The target is an ABC-type quaternary amine transporter from Actinomycetota.

Target sequence: MTFNGLEISEVSVELGGKRVLQSINVSLEAGNVLAVLGPSGCGKSTLLKVIAGIVTPTDGQIFWNSADVLKTPVHKRGIGLMFQNNALFPHMSVHENIRFGLEMLSVPKDEANERTIALLELVDLKGYGNRAVDSLSGGESQRVALARVLAPEPKLVLLDEPFNSLDRALRRNLVDQVFEILRAKKITSIHVTHEGDEASLFSDSILIIEDGQIINKGTFAEIIDLPSNVVSAELLGLRTIWVPDAHFRDGNWIFSTPWGFKEHNGQKSERYQLLLRPHHIQLSNNGLEAIVTKTFHTTGQRYINCNIGNLNNLTVLVDDDISVGESIHLAVDLDSIEVLTA

Starting minibinder sequence: SITLEQYLSQMKVLRNSVPLDEVDKVILDQNEEIELQETVSKKEVEDAFDEILEAAKKVKEESGGKDEERYEKIIKFIKRHRKAFLELVDYMNQ

Here is the predicted structure of the unmutated complex.
């Protein structure tokens, strides 16, 4: 019995004398999408670089379908890599960029042309083959870069924040298109991002890295129940953080919330935010009226966003189907509201 | 100059395309030397390709004429990539 997919076992990486990754363990089934989240500088890009063979791991092993990837010639590993900067050759046409390098893979010219045309259709750029690269929009350029990465028919595709430079609305559409393509072709992929909504919508599993170490991993459903992991909750966007109305009195801060006043023993010079987790908010007839503005589902869990007073976009975990525009009543124990130093 | 990520992306294309362990080793060693930089200069790209081409030519010489056509095709591809990559560097510096 062989494992079908990628396994990373006890991988550590040192760069310039610094330990950038420490004892990384990852399993990714073939055809699945792994999202990698973490703060800037946490080692996310280094993880992709070590898988791609750009950086040699200090320790550990990498397996694809139970075969040691590090013992496979790089040109036979079948690993594609796309960084945020889509450096297409400006003197070549779109068609020429996509097929670049295929001649070294012994792909006949007619087949390379047919594959390029099919890839352009797949990325919704039919007829763009003769276009100059400098005539492309940012989104079009990124789709050409994706087509180029897919042209060699990789087993695994590594995407390092490939859409971060785009407007949020355009990025959402492009992410949808890209992951629909990858799933349709059953291509295994790793997507490094700092956008939790990308991770929750399109990944089969999520990996969260902080300071070169995995602090959480699992399906979206498995990691959203994180009772004390603020980094994970913040990266996934499954909590509400706001700046409260506040008054300093007799050595204490008094924060105003919809559910009452919360006291905090702090310094007058400090500034604070409040954090409220979705599962600490209860539907209750004795609660305060809130209006549902959005509903969404994530792996067997129902969530809503709602407004209550001046507090907008409060995220609540719910058991029942609830409609947008519905009036509900929410109760919160003030002790469940966490105080963050800003 | 170009960003380190643009450089590494293009070198990954070369590594994926060229089936010579000796060339791969050279590229890996070069990547380690520049891993702390934010940018890569045109001269650094030129020097990198000079070393890569010398490694490929050495493999061809050591083959004693065996697989001559294959090694010539590989060297030609490396030269084509070099030209395209230097043109990209020039474009980014405008």
């Amino acid at each position: 019995m062989t494992f079908n997919g990628l396994e990373i076992s006890e991988v550590s990486v040192e760069l310039g004398g610094k330990r950038v990754l420490q004892s990384i363990n990852v399993s990714l089934e073939a055809g699945n999408v792994l999202a990698v989240l973490g703060p800037s500088g946490c080692g996310k890009s280094t993880l992709l670089k070590v898988i791609a063979g750009i950086v040699t791991p200090t320790d550990g092993q990498i397996f694809w379908n139970s075969a040691d990837v590090l013992k496979t010639p790089v040109h036979k590993r079948g690993i594609g890599l796309m960084f945020q900067n889509n450096a297409l050759f400006p003197h070549m046409s779109v068609h020429e960029n996509i097929r670049f390098g295929l001649e070294m893979l012994s792909v006949p010219k007619d087949e390379a042309n047919e594959r390029t045309i099919a890839l352009l259709e797949l990325v919704d750029l039919k007829g763009y083959g003769n276009r100059a690269v400098d005539s492309l929009s940012g989104g079009e350029s990124q789709r050409v870069a994706l087509a180029r990465v897919l042209a060699p028919e990789p087993k695994l595709v590594l995407l390092d924040e490939p859409f971060n430079s785009l407007d949020r609305a355009l990025r959402r559409n492009l992410v949808d298109q890209v992951f629909e393509i990858l799933r349709a072709k059953k291509i295994t992929s790793i997507h490094v991002t700092h956008e939790g909504d990308e991770a929750s919508l399109f990944s089969d599993s999520i990996l969260i890295i902080e300071d070169g170490q995995i602090i959480n991993k699992g399906t979206f459903a498995e990691i959203i129940d994180l009772p004390s992991n603020v980094v994970s909750a913040e990266l996934l966007g499954l909590r509400t953080i706001w700046v409260p109305d506040a008054h300093f009195r007799d050595g204490n801060w008094i924060f105003s919330t919809p559910w009452g006043f919360k006291e905090h023993n702090g310094q007058k010079s400090e500034r604070y935010q409040l954090l409220l987790r979705p599962h600490h908010i209860q539907l209750s007839n004795n609660g305060l009226e809130a209006i549902v503005t959005k509903t969404f589902h994530t792996t067997g869990q129902r969530y809503i966003n709602c407004n209550i007073g001046n507090l907008n976009n409060l995220t609540v975990l719910v058991d029942d189907d609830i409609s947008v525009g519905e009036s509900i009543h929410l109760a919160v124990d003030l002790d469940s509201i966490e105080v963050l130093t800003a | 100059s170009i960003t380190l990520e643009q450089y590494l992306s293009q070198m990954k294309v070369l590594r994926n395309s060229v089936p010579l362990d000796e060339v791969d080793k050279v590229i890996l060693d070069q990547n380690e030397e520049i891993e702390l930089q934010e940018t890569v200069s045109k001269k650094e790209v030129e020097d990198a390709f000079d070393e890569i081409l010398e490694a490929a030519k050495k493999v061809k010489e050591e083959s004693g004429g065996k697989d001559e056509e294959r090694y010539e095709k590989i060297i030609k591809f490396i030269k084509r990539h070099r030209k395209a990559f230097l043109e990209l560097v020039d474009y980014m510096n405008q």

None of these binders was made or tested, so all structures and binding effects are predictions.

## Trial 1: Lys12

What happens on changing the binder's lysine 12 to histidine? In helix 1, the lysine touches target Ala52 and hydrogen-bonds to its backbone.

The replacement is predicted to strengthen binding greatly, and this variant becomes the working design. His12 loses the hydrogen bond but contacts target Ala52, Ile54 and Phe83. A compact ring probably suits this nonpolar patch better than a flexible, charged chain.

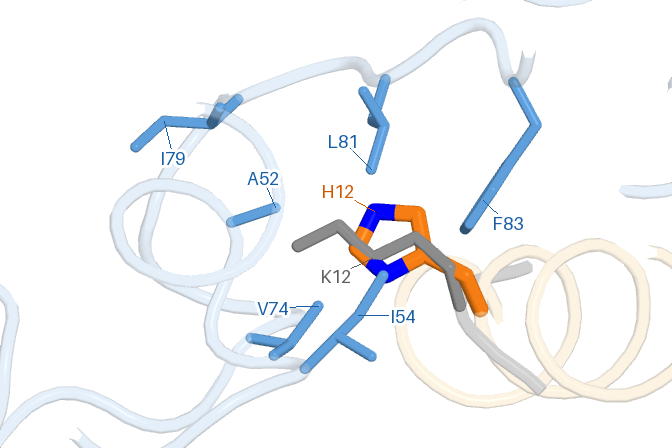
Lysine 12 (gray) to histidine (orange), with target Ala52, Ile54 and Phe83 among the residues in blue. Throughout, dashed lines are the polar contacts of just the one model drawn; the text follows the consensus of the predictions, so the two can differ.

## Trial 2: Val13

Binder Val13 rests against target Phe100. What does valine 13 to glutamine do?

Predicted binding is about the same, so valine stays. Gln13 trades the Phe100 contact for a hydrogen bond to target Arg148, perhaps an even exchange.

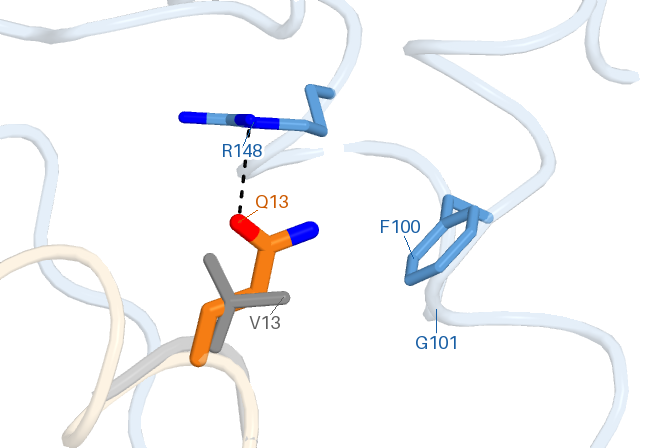
Valine 13 to glutamine, with target Phe100, Gly101 and Arg148.

## Trial 3: Leu8

Binder Leu8 lies against target Ile54 and Phe83. How does leucine 8 to glutamine fare?

The variant is a better predicted binder and becomes the working design. Gln8 keeps both contacts and hydrogen-bonds to target Lys49, while binder His12 exchanges target Phe83 for Leu81 and a bond to the Ala52 backbone. Glutamine seems to suit a spot where nonpolar surface meets a charge.

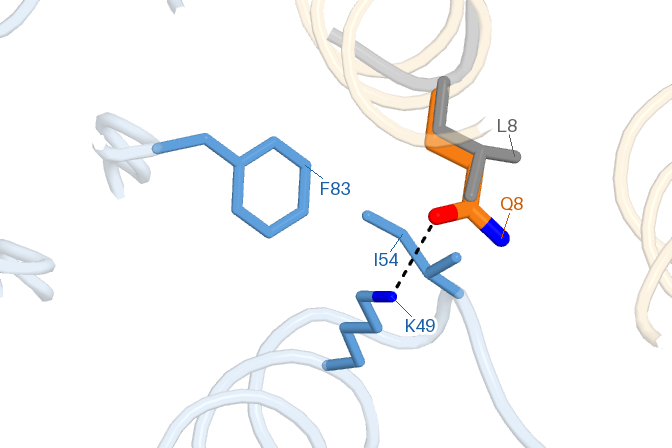
Leucine 8 to glutamine, with target Lys49, Ile54 and Phe83.

## Trial 4: Glu35

In a binder loop, Glu35 touches target Leu15. What comes of reversing its charge, glutamate 35 to arginine?

Predicted binding hardly moves, and glutamate remains. Arg35 makes no lasting contact with the target, suggesting that this interaction contributes little.

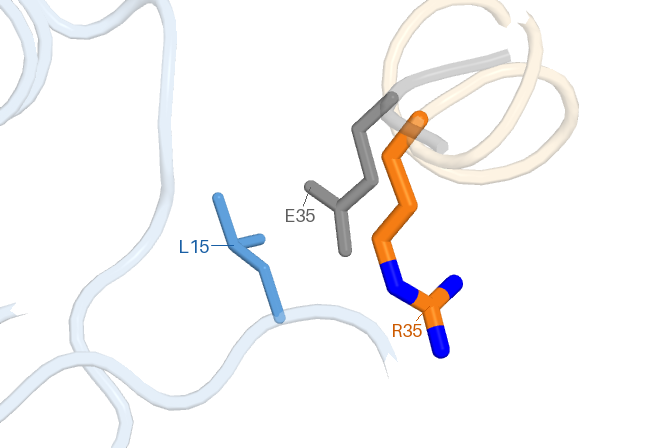
Glutamate 35 to arginine, with target Leu15.

## Trial 5: Arg15

Binder Arg15 contacts target Val74 and hydrogen-bonds to the backbone of target Gly53. What follows from arginine 15 to glutamine?

The variant is about as likely to bind, by the model, and is set aside. Gln15 keeps only the Val74 contact, so the backbone bond appears dispensable.

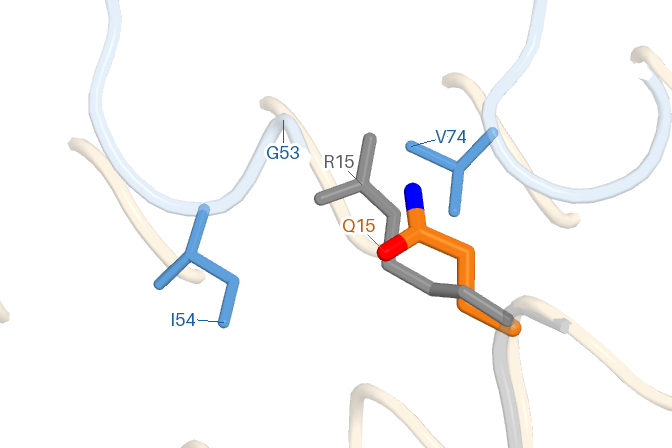
Arginine 15 to glutamine, with target Gly53, Ile54 and Val74.

## Trial 6: Val13 and Phe77

Binder Val13 now only grazes target Phe100, while Phe77, in binder helix 4, sits against target Phe100 and Met104. What if valine 13 to glutamine is paired with phenylalanine 77 to glutamate?

The pair is predicted to boost binding, and both replacements enter the working design. Gln13 settles against Phe100, and Glu77 retains only Met104. Binder Arg80 loses its salt bridge with target Glu103 but bonds to the Phe100 backbone, and binder Pro19 reaches target His75 and Met104.

The binder may sit better around Phe100. Neither replacement can take sole credit: Gln13 alone was neutral in an earlier design, and Glu77 is untested alone.

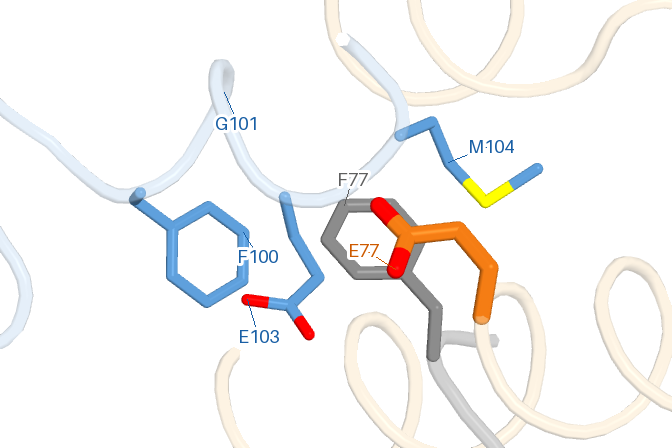
Phenylalanine 77 to glutamate, with target Phe100, Glu103 and Met104.

## Trial 7: Glu5

Binder Glu5 touches target Phe83 and forms a salt bridge with target Lys49, but lies near the target's negative Asp160. What is the effect of glutamate 5 to leucine?

This variant is predicted to bind more weakly and is dropped. Leu5 still touches Phe83, but losing the salt bridge probably costs more than relieving the repulsion gains.

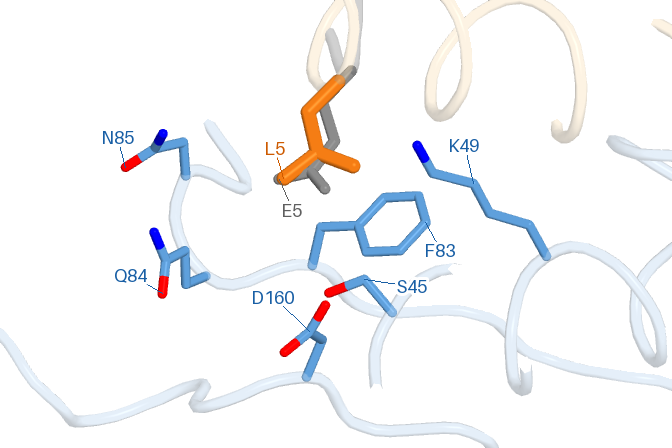
Glutamate 5 to leucine, with target Lys49, Phe83 and Asp160.

## Trial 8: Leu36

The binder's loop residue Leu36 meets target Leu15 and Gly16. What does leucine 36 to glutamate bring?

Predicted binding is essentially unchanged, so leucine stays. Glu36 leaves Leu15 but still touches Gly16 and hydrogen-bonds to its backbone, which may offset the lost packing.

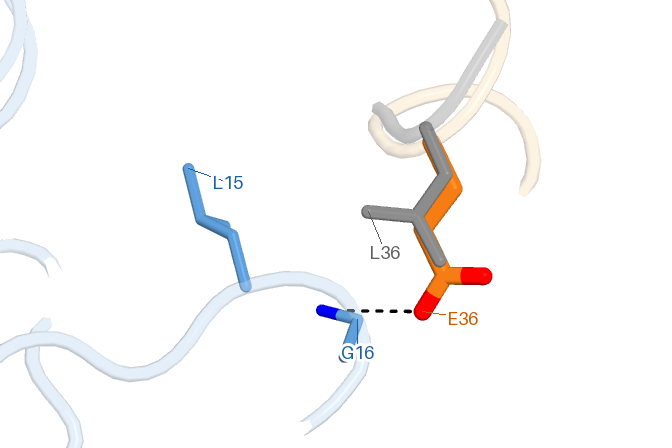
Leucine 36 to glutamate, with target Leu15 and Gly16.

## Trial 9: Asn16

Binder Asn16 just brushes target Val74, His75 and Ile79. How does lengthening it, asparagine 16 to glutamine, turn out?

The variant is a comparable predicted binder and is not carried forward. Gln16 hydrogen-bonds to the Ile79 backbone, a bond that may merely replace one with water.

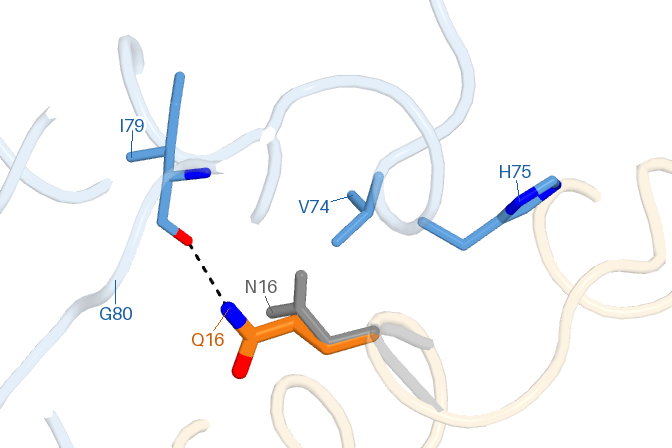
Asparagine 16 to glutamine, with target Val74, His75 and Ile79.

## Trial 10: Arg15 and Tyr91

Binder Arg15 engages target Val74 and the Gly53 backbone, and binder Tyr91 leans on target Pro90. What results from arginine 15 to tyrosine together with tyrosine 91 to histidine?

The pair is predicted to diminish binding, and neither is kept. Tyr15 touches Val74 without the Gly53 bond, and His91 still meets Pro90. Glutamine lost that same bond harmlessly, so a bulky ring at 15 or a smaller ring at 91 is a likelier cause, though their effects cannot be separated.

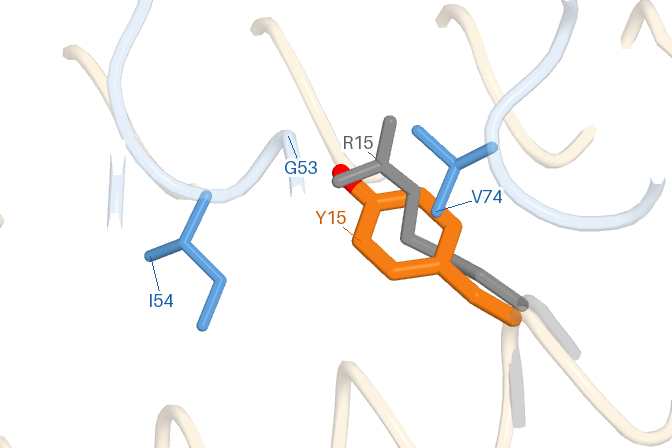
Arginine 15 to tyrosine, with target Gly53, Ile54 and Val74.

## Trial 11: Glu87

Binder Glu87, in helix 4, scarcely reaches target Pro90. What happens with glutamate 87 to lysine?

Predicted binding holds steady, and the working design keeps glutamate. Lys87 contacts target His91, apparently to little effect.

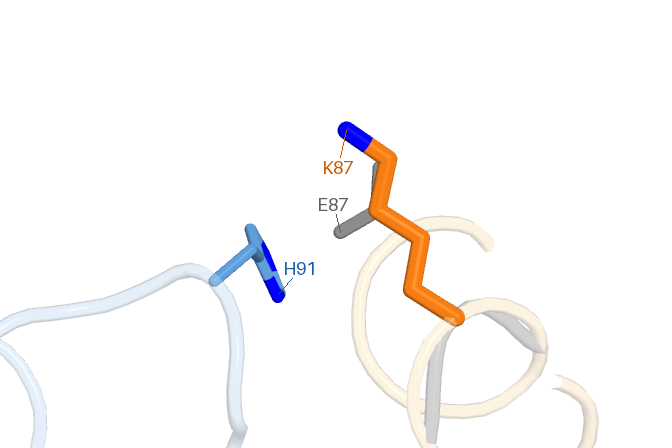
Glutamate 87 to lysine, with target His91.

## Trial 12: His81

Binder His81 lies against target Phe100. How does histidine 81 to valine compare?

The variant is less likely to bind, by the model, so histidine stays. Val81 still touches Phe100, but binder Arg80 loses its bond to that residue's backbone, and binder Pro19 leaves target His75 and Met104. New hydrogen bonds elsewhere seem not to compensate. The histidine ring may help position this part of the binder.

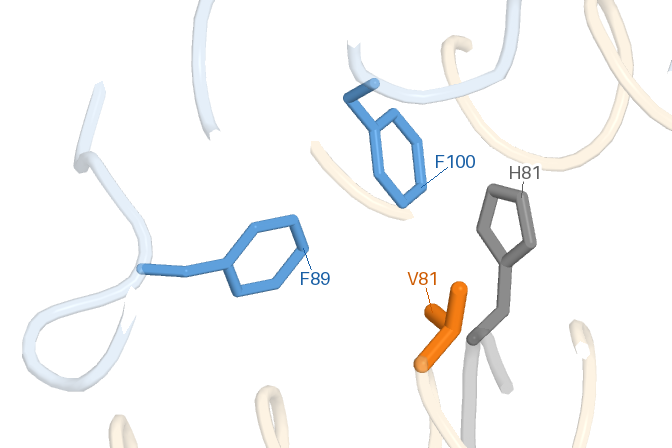
Histidine 81 to valine, with target Phe89 and Phe100.

## Trial 13: Gln10

Binder Gln10 touches target Phe89 and hydrogen-bonds to the backbone of target Ala87. What does glutamine 10 to arginine do?

The replacement is predicted to weaken binding greatly and is discarded. Arg10 preserves both interactions but brings a positive charge close to target Arg148, making repulsion the likely cause.

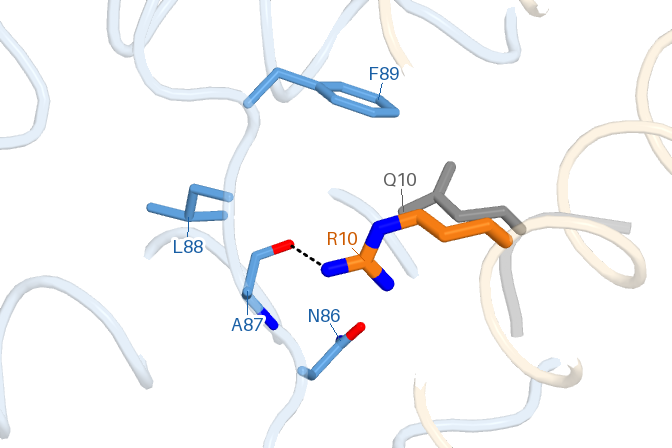
Glutamine 10 to arginine, with target Ala87 and Phe89.

## Trial 14: Glu5

Binder Glu5 still pairs with target Lys49, against target Phe83 and near Asp160. What comes of glutamate 5 to lysine?

The result is a poorer predicted binder, and glutamate remains. Lys5 keeps Phe83, forms a salt bridge with Asp160 and hydrogen-bonds to target Ser45. However, binder Ser9 loses Phe83, and binder His12 loses target Ile54 and its Ala52 bond. Both leucine and lysine give up this position's bridge to Lys49, suggesting that this pairing matters.

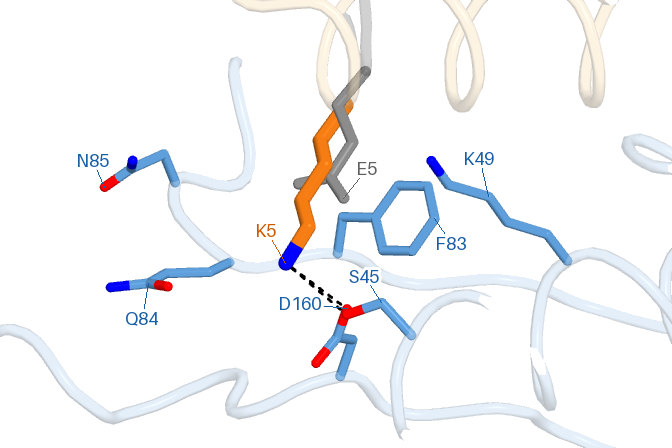
Glutamate 5 to lysine, with target Ser45, Lys49, Phe83 and Asp160.

## Trial 15: Ala84

Binder Ala84 sits against target Phe89 and Phe100. What follows from alanine 84 to leucine?

The variant is predicted to bind more weakly, so alanine stays. Leu84 touches both rings and adds target Met92, but binder Pro19 and Arg80 lose contact with target Met104 and Glu103, respectively. The larger side chain may push neighboring surfaces apart.

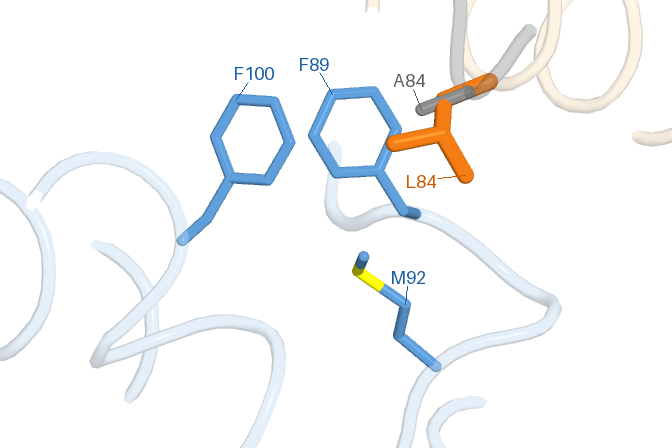
Alanine 84 to leucine, with target Phe89, Met92 and Phe100.

## What the predictions favor

The best design overall comes from trial 6 and is predicted to bind far more tightly than the start. It carries leucine 8 to glutamine, lysine 12 to histidine, valine 13 to glutamine and phenylalanine 77 to glutamate.

Final sequence: SITLEQYQSQMHQLRNSVPLDEVDKVILDQNEEIELQETVSKKEVEDAFDEILEAAKKVKEESGGKDEERYEKIIKEIKRHRKAFLELVDYMNQ

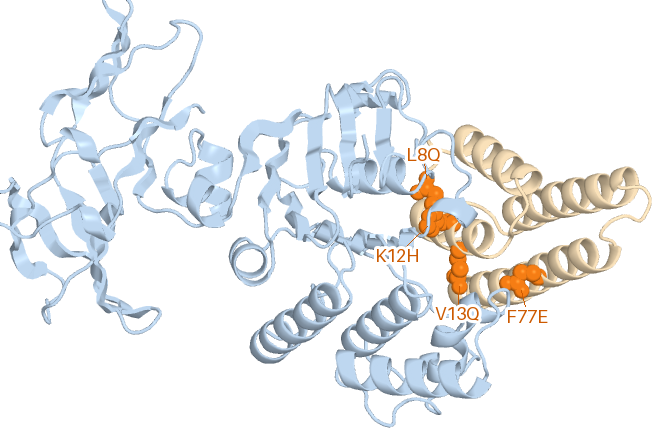
The final complex, with the target pale blue, the binder pale orange and the replaced side chains as orange spheres.

Binder helices 1 and 4 carry most of the interface. In helix 1, the predictions favor histidine at 12 against the target's nonpolar Ala52 and Ile54, with glutamate at 5 and glutamine at 8 engaging target Lys49. At 10, near target Arg148, they favor neutral glutamine.

In helix 4, they favor histidine at 81 and a small alanine at 84, both against target Phe100, along with glutamate at 77 combined with glutamine at 13 in helix 1. Binder positions 16, 35, 36 and 87 tolerate the replacements tried, and 15 accepts glutamine.

The predictions argue most strongly against a positive charge at binder position 10. They also disfavor losing the acid at 5, trading the ring at 81 for valine, adding bulk at 84, and combining tyrosine at 15 with histidine at 91.